Designing a nanobody against a DUF4878 domain-containing protein

The starting design was a 124-residue nanobody (VHH) modeled against a DUF4878 domain-containing protein from unclassified Gemmatimonadota. All structures and binding effects here were computed, not measured, and may be mistaken.

Target sequence: MKRRLVLLVLLAALTACGGNRGPQTPVPQSMNESLTQFMAAVKANDLKRMGELWGTEHGPAAGSMDSDVLRRRITVIQKYLEHSGYRVIEGPLLVPGHDDLRTFRVELQRNSCNQVLPIDVVRTRSGGWLVYDVHLESAGNPVGPCQPSGTGTRP

Starting nanobody: QVQLVESGGGLVQAGGSLRLSCAASGFLFEFYAYGWYRQAPGKQRELVAAINPDGRTKYGDSVKGRFTISRGNAKNTVYLQMNSLSVEDTAVYYCARNRGLFGNDIDDIDFAYWGQGTQVTVSS

This is the structural model for those sequences.
């Protein structure tokens, strides 16, 4: 079950049809712009923009995901990726078995405690790039002590 | 890191029941989709059951009506209740979690993290 709304959104010049939810910003056309714009939206707490930059090969989550689900997901992502700054320390890297994915290793700077996490971007069918997986298990607890994510549970 | 640890496998007679558990490490358990896959010797891994964050479920055709997937948020655990077992259910059973906070629609789950598996053997 997939929604293909992104292709129709790219025809925003046809605003007279009345079925559009308004024009959508085009998806970024490079991997680096996808990451940069997403992280800027995180820092600005711009949840709407984050939902336009997060998605799959079929297009942005904002074009297909239920709005309440999207808001809850994006809110969690924003909180866990909140930062004073960031830098790309490696990437884009190939993802084995996924020709349409690339991974950046990103260092978040926050709470005097830097965390490194992978952030995946995906090539869309229209040729742009969106953030796909943000690997929140590696981002650490945004309000807790400096600990790698996923290490707080026993085997 | 994401860890998935299966338990509850073993030897059981045909017609019997078994309950598998999958303990998921990490946080945000309630936001992810989980599934059970199985692989019999010489066969490809196949979907047994999946459950998304809002509780919708999906089952493989050969297990519908006999198996039930569920999740316990308080224990970060996914369960597979297997009833009316037959020899054809003999396999290694694997727990899986989807990749991230996207792509957990029950009909299109991108499973990316896997446990080591637990053996289920059904004797006739």
């Amino acid at each position: 079950m997939k929604r293909r709304l992104v292709l129709l959104v790219l025809l925003a010049a046809l605003t007279a049809c009345g079925g559009n939810r308004g024009p959508q910003t085009p998806v970024p056309q490079s991997m680096n712009e996808s990451l940069t714009q997403f992280m800027a939206a995180v820092k600005a707490n711009d949840l709407k923009r984050m939902g336009e930059l997060w998605g799959t090969e079929h297009g942005p989550a904002a074009g297909s995901m239920d709005s309440d689900v999207l808001r809850r997901r994006i809110t969690v992502i924003q909180k866990y990726l909140e930062h004073s700054g960031y830098r790309v320390i490696e990437g884009p890297l190939l993802v084995p078995g996924h020709d349409d994915l690339r991974t950046f290793r990103v260092e978040l700077q926050r709470n005097s405690c830097n965390q490194v996490l992978p952030i995946d971007v995906v090539r869309t069918r229209s040729g742009g790039w969106l953030v796909y997986d943000v690997h929140l298990e590696s981002a650490g607890n945004p309000v807790g002590p400096c600990q790698p994510s996923g290490t707080g549970t026993r085997p | 890191q994401v860890q998935l640890v299966e338990s509850g496998g073993g030897l059981v007679q045909a017609g019997g029941s078994l309950r598998l558990s999958c303990a998921a490490s990490g946080f945000l358990f309630e936001f992810y989709a989980y599934g059970w896959y199985r692989q019999a010797p010489g066969k490809q891994r196949e979907l047994v059951a999946a459950i998304n964050p809002d509780g919708r479920t999906k089952y493989g055709d050969s297990v519908k009506g006999r198996f039930t997937i569920s999740r316990g948020n308080a224990k970060n655990t996914v369960y597979l209740q297997m009833n009316s077992l037959s020899v054809e259910d003999t396999a290694v059973y694997y727990c899986a979690r989807n990749r991230g906070l996207f792509g957990n629609d029950i009909d299109d789950i991108d499973f990316a993290y896997w446990g080591q598996g637990t053996q289920v053997t059904v004797s006739s």

Numbering is sequential along each chain, not by an antibody scheme, and residues are the binder's unless marked as the target's.

In CDR1, F27, L28 and F31 covered a helical patch made of target V76, Y80, L136 and E137, the last also touched by framework V2. In CDR3, L101 lay against target W54, I77 and L136, with a backbone hydrogen bond to target R73, while F102 rested on target W54, G55, T56, A61 and M65. R97 formed a salt bridge with target E137, and R99, D110 and Y113 hydrogen-bonded to target H98, Y132 and H135, respectively. Each step mutated the running best, initially this design.

1. Following R97P/D105P, the complex showed severely impaired predicted binding. R97 had paired with target E137, whereas D105 had only grazed the target. The variant could not be placed reliably, perhaps because proline both removed the salt bridge and restricted the CDR3 backbone. The starting design was retained.

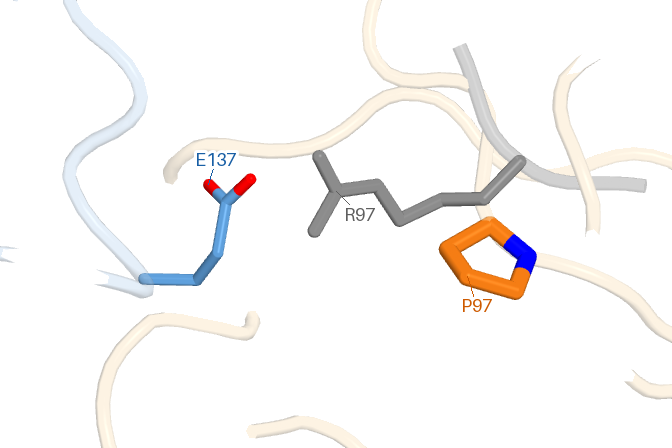
R97P beside target E137, with the old side chain gray, the new one orange and the target's residues blue. The close-ups each come from a single predicted structure, whose polar contacts are dashed; the text follows the consensus of the predictions, so the two can differ.

2. G100Y/L101V/D107F/Y113N, compared with the running best, produced far looser predicted binding. No dependable pose emerged, so the new contacts were unknown. Putting a ring at flexible G100 while shortening L101 may have disturbed the fit near target W54 and I77, but no mutation was isolated. None was kept.

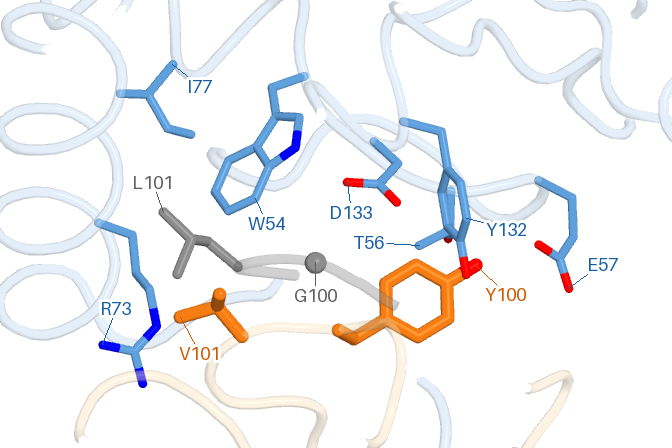
L101V and G100Y, with the variant laid onto the earlier design's pose, near target W54, R73, I77 and D133.

3. When F102P/Y113Q was modeled, the complex was stabilized, and this became the running best. P102 still lay on target W54, G55 and T56 and reached target Y132, while Q113 gave up the hydrogen bond to target H135. The binder shifted: F31 gained target W54, R73 and I77, as V2 and F27 left target E137 and L28 left target V76. Proline may have favored a loop shape that seated F31 better, although the two mutations were not separated.

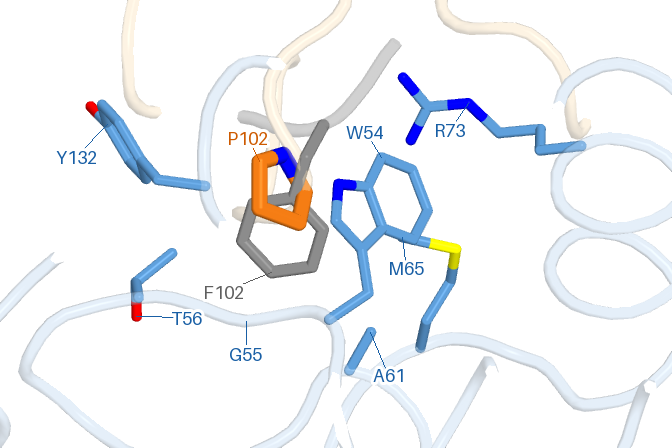
F102P among target W54, G55, T56, A61, M65 and Y132.

4. The binder next received R56S/G100S/L101M/G103D. The predicted outcome for binding was a decline, so the set was dropped. G100 had hydrogen-bonded to target R73, whereas S100 bonded to the backbone of target V134 and L136. M101 kept leucine's contacts, D103 met target T56, and position 56 stayed off the interface. These contacts did not explain the decline.

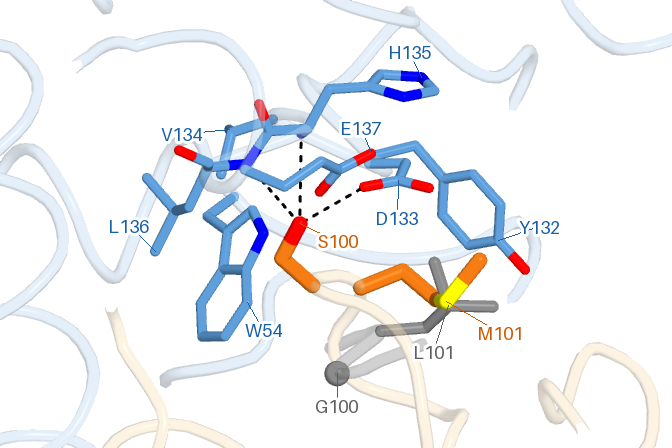
G100S and L101M beside target W54 and the stretch from Y132 to E137.

5. The model suggested that L101M/N104D left affinity lower than before. Like leucine, M101 lay against target Y132 and D133 and bonded through its backbone to target R73. Position 104, previously free, now just brushed target R73. With so little altered, the cause was unclear, and the running best stood.

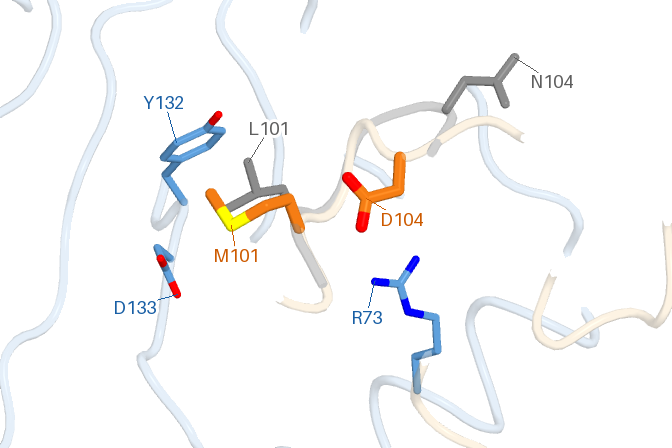
L101M and N104D near target R73, Y132 and D133.

6. Following G100M/L101V, the complex showed impaired binding in the model, and the pair was discarded. V101 preserved leucine's contacts, while M100 traded the hydrogen bond to target R73 for packing against target L136. The binder shifted, and F31 lost target W54 and R73. The new hydrophobic contact may not have repaid that loss in CDR1.

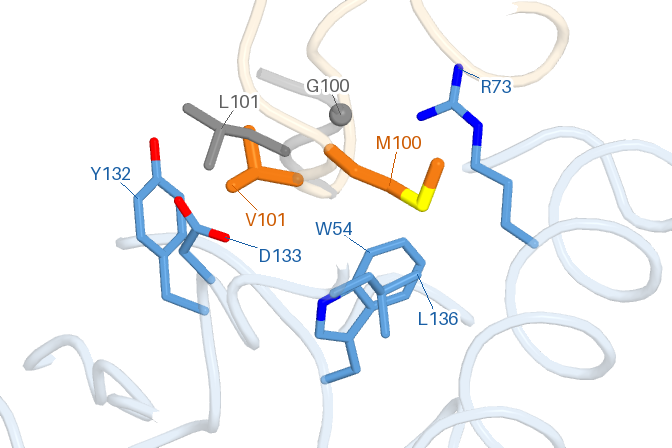
G100M and L101V with target W54, R73, Y132, D133 and L136.

7. L28G/Y32D/L101V/P102R produced much looser predicted binding than the running best, which stayed in place. No trustworthy pose was found. Glycine removed the side chain that had met target Y80, and arginine put a long, charged group where compact P102 had fitted against target W54. Either could have contributed, as could the other mutations.

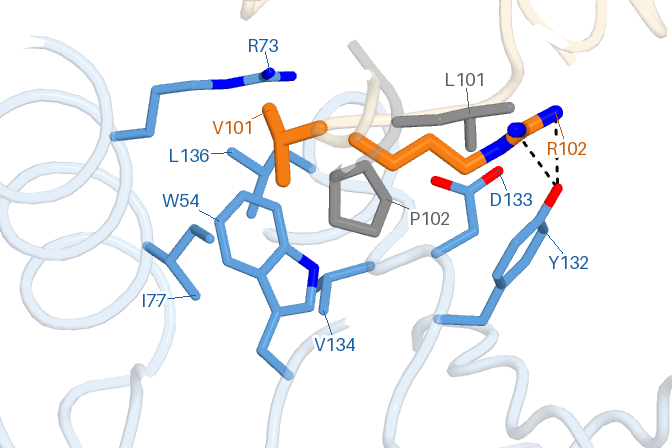
L101V and P102R with target W54, R73, I77, Y132 and L136.

8. When L28R/L101K was modeled, the complex was strongly destabilized. R28 kept target Y80, added target L136 and hydrogen-bonded to the backbone of target G140. K101 held target R73 and Y132 but lost target D133. Both mutations replaced leucine with a cation, so the cost of drawing charges out of water may have outweighed the added contacts. Neither was carried forward.

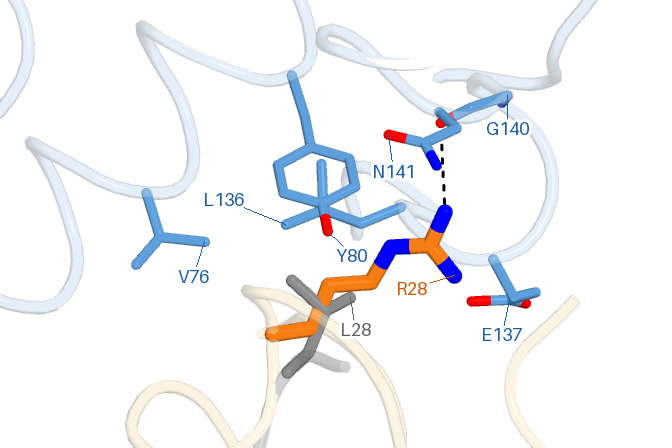
L28R near target V76, Y80, L136 and G140.

9. The binder was changed by P53A/G100S/L101M/N104D. The predicted outcome was improved binding, and this became the running best. Position 100 left target R73, and the serine hydrogen-bonded to target D133 and the backbone of target V134 and L136. Previously unengaged, position 104 now bonded to target S64 and lay against target M65. M101 retained target R73 and Y132, while A53 eased away from target R73. Since L101M/N104D alone had lost ground in step 5, P53A, G100S or both made the difference. A small hydroxyl side chain suits exposed backbone, but similar serine contacts had not sufficed in step 4, suggesting that the combination mattered.

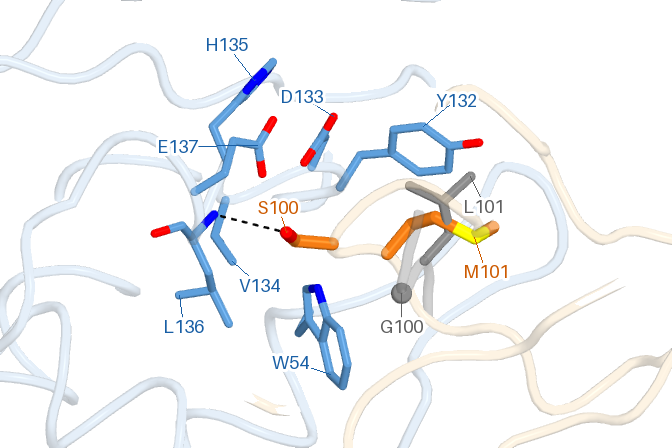
G100S and L101M alongside target Y132, D133, V134 and L136.

10. The model suggested that L28V/Y32V left affinity far lower than before, and the pair was set aside. L28 had spanned target V76, Y80 and L136, while Y32 had only skimmed target L136 and E137. The variant had no reliable pose. Valine may have lacked leucine's reach, or Y32 may have supported the binder's own loops.

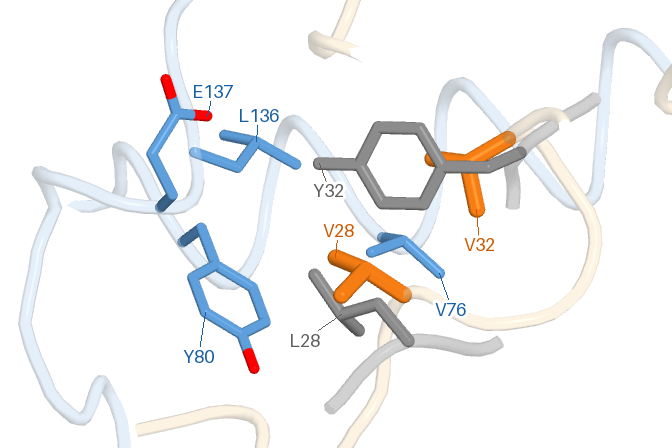
L28V and Y32V near target V76, Y80, L136 and E137.

11. Following F27W/Y32R/G103S/D110E, the complex showed greatly impaired predicted binding, and the running best was unchanged. F27 had rested on target Y80, L136 and E137, and D110 had hydrogen-bonded to target Y132. Larger replacements might have fitted poorly, and Y32 was again lost, but without a credible pose the cause remained open.

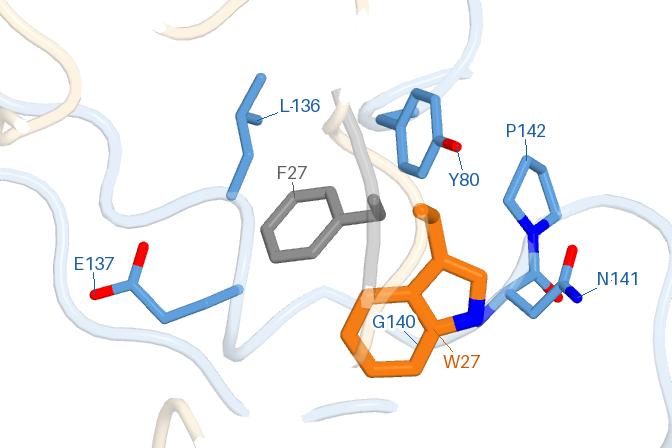
F27W beside target Y80, L136, E137 and G140 to P142.

12. Y32S/R97K/P102L/D104L, set against the running best, produced far looser modeled binding and was rejected. K97 lost the salt bridge to target E137 despite keeping its positive charge. L102 lost target T56 and A61, and L104 exchanged target S64 and M65 for target R73. The pose shifted, taking F31 off target W54, I77 and L136. New packing by S100 and M101 apparently could not compensate.

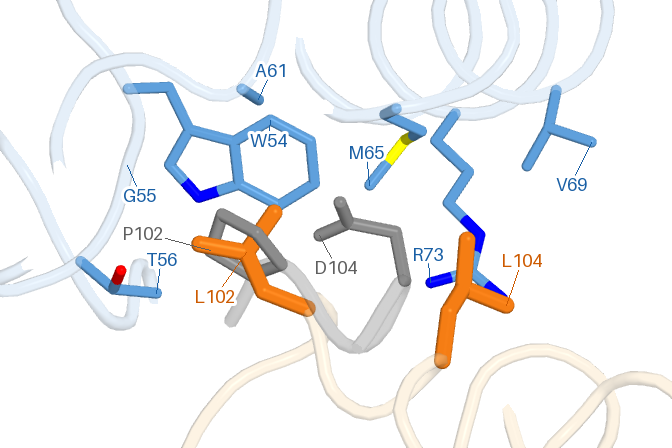
P102L and D104L among target W54, G55, T56, A61, M65 and R73.

13. When Y32L/P102E was modeled, the complex was sharply destabilized, and neither mutation was kept. The variant could not be positioned with confidence. Glutamate brought charge and flexibility where proline had nestled against target W54, G55, T56 and A61. This was a plausible penalty, but inseparable from the loss of Y32.

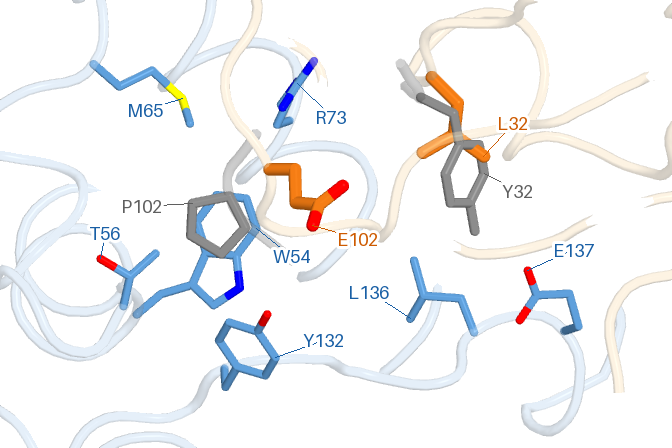
P102E and Y32L with target W54, T56, Y132, L136 and E137.

14. The mutations L28R/F31L/Y32R/G103L were introduced. The predicted outcome for binding was a steep decline, and they were dropped. The binder adopted a different pose, in which R32 formed salt bridges with target D133 and E137 and a hydrogen bond with target H135. However, R28 and L31 merely grazed target E137. The new charge pairs seemed a poor substitute for the former hydrophobic packing against target W54, V76, I77, Y80 and L136.

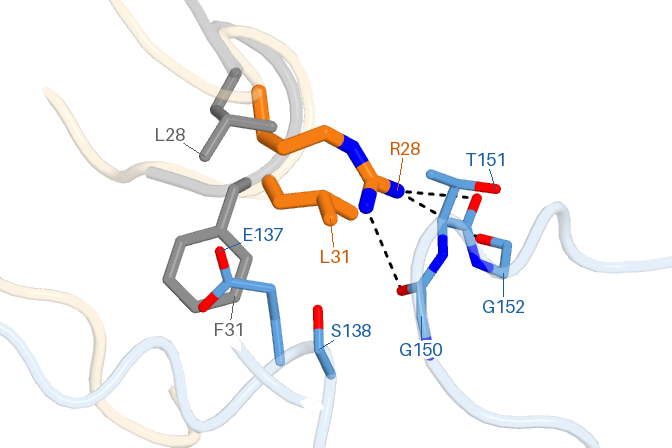
F31L and L28R, with the old binder laid onto the new pose, near target E137, S138 and G150 to G152.

15. The model suggested that L28Y/R99Q left affinity much lower than before. Y28 kept target V76 and Y80 but lost target L136, while Q99 reduced a salt bridge with target D133 to a hydrogen bond. D104 also left target M65, and D110 left target Y132. Losing the charge pair or leucine's fit could have accounted for the drop. The running best remained.

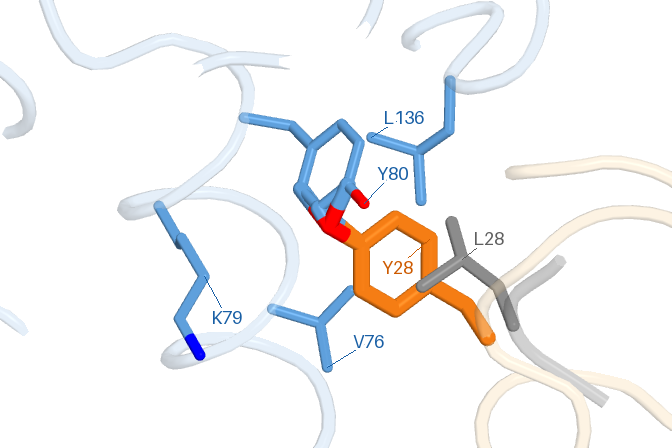
L28Y beside target V76, K79, Y80 and L136.

16. Following N98A/Q113Y, the complex showed improved predicted binding, giving a new running best. Q113 had hardly reached target E137, whereas the restored tyrosine hydrogen-bonded to it, rather than to target H135 as at the start. Position 98 made no lasting contact before or after. A53 settled against target R73, and a like-charge approach between D108 and target E57 disappeared, although D110 lost its bond to target Y132. Tyrosine's longer reach may have helped, but so might an effect of alanine on loop shape.

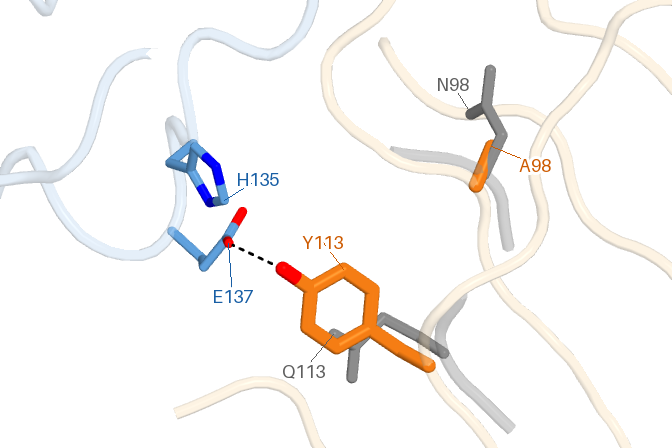
Q113Y and N98A near target H135 and E137.

17. A53D/P102Q, compared with the running best, produced far looser predicted binding and was not adopted. D53 turned a packing contact with target R73 into a salt bridge, and Q102 added hydrogen bonds to the backbone of target G55 and Y132 while losing target A61 and R73. Meanwhile L28 lost target Y80, and F31 lost target W54 and I77. Polar gains again appeared not to cover the loss of CDR1 packing.

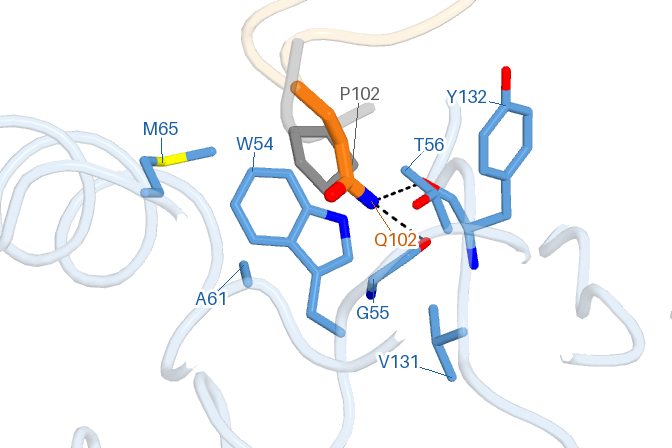
P102Q among target W54, G55, T56, A61 and Y132.

The best design overall came from step 16 and was predicted to bind far better than the start, in a confidently modeled pose. It carried P53A/N98A/G100S/L101M/F102P/N104D, with position 113 back at tyrosine.

Final nanobody: QVQLVESGGGLVQAGGSLRLSCAASGFLFEFYAYGWYRQAPGKQRELVAAINADGRTKYGDSVKGRFTISRGNAKNTVYLQMNSLSVEDTAVYYCARARSMPGDDIDDIDFAYWGQGTQVTVSS

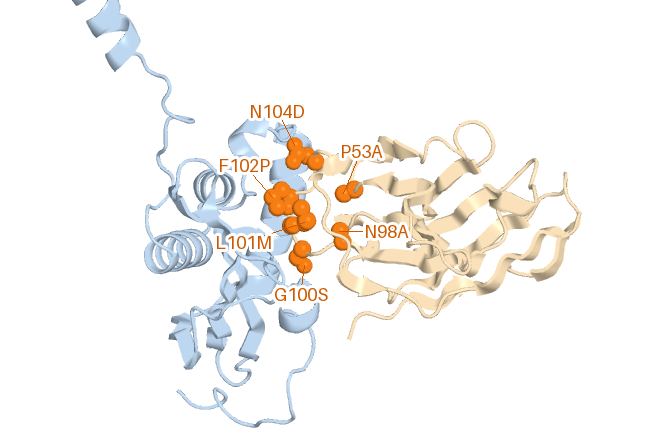
The whole final complex, with the target pale blue, the binder pale orange and side chains that differ from the start as orange spheres.

The predictions favored a hydrophobic CDR1, with F27, L28 and aromatic F31 covering target W54, V76, I77, Y80 and L136. At the CDR3 tip, they favored a combination of small, polar S100 along the backbone of target V134 and L136, uncharged M101 against target Y132, compact P102 on target W54 to T56, and D104 bonding to target S64, accompanied by alanines at 53 and 98. The target's acidic residues were met by long polar side chains: R97 and Y113 at target E137, and R99 at target D120 and D133.

Because mutations always came in groups, these preferences were inferences. The predictions disfavored every variant that replaced L28, Y32, R97, R99 or P102, or put valine or lysine at 101, even though Y32 itself scarcely met the target. Above all, they favored preserving the hydrophobic seating of CDR1 over trading it for extra salt bridges or hydrogen bonds.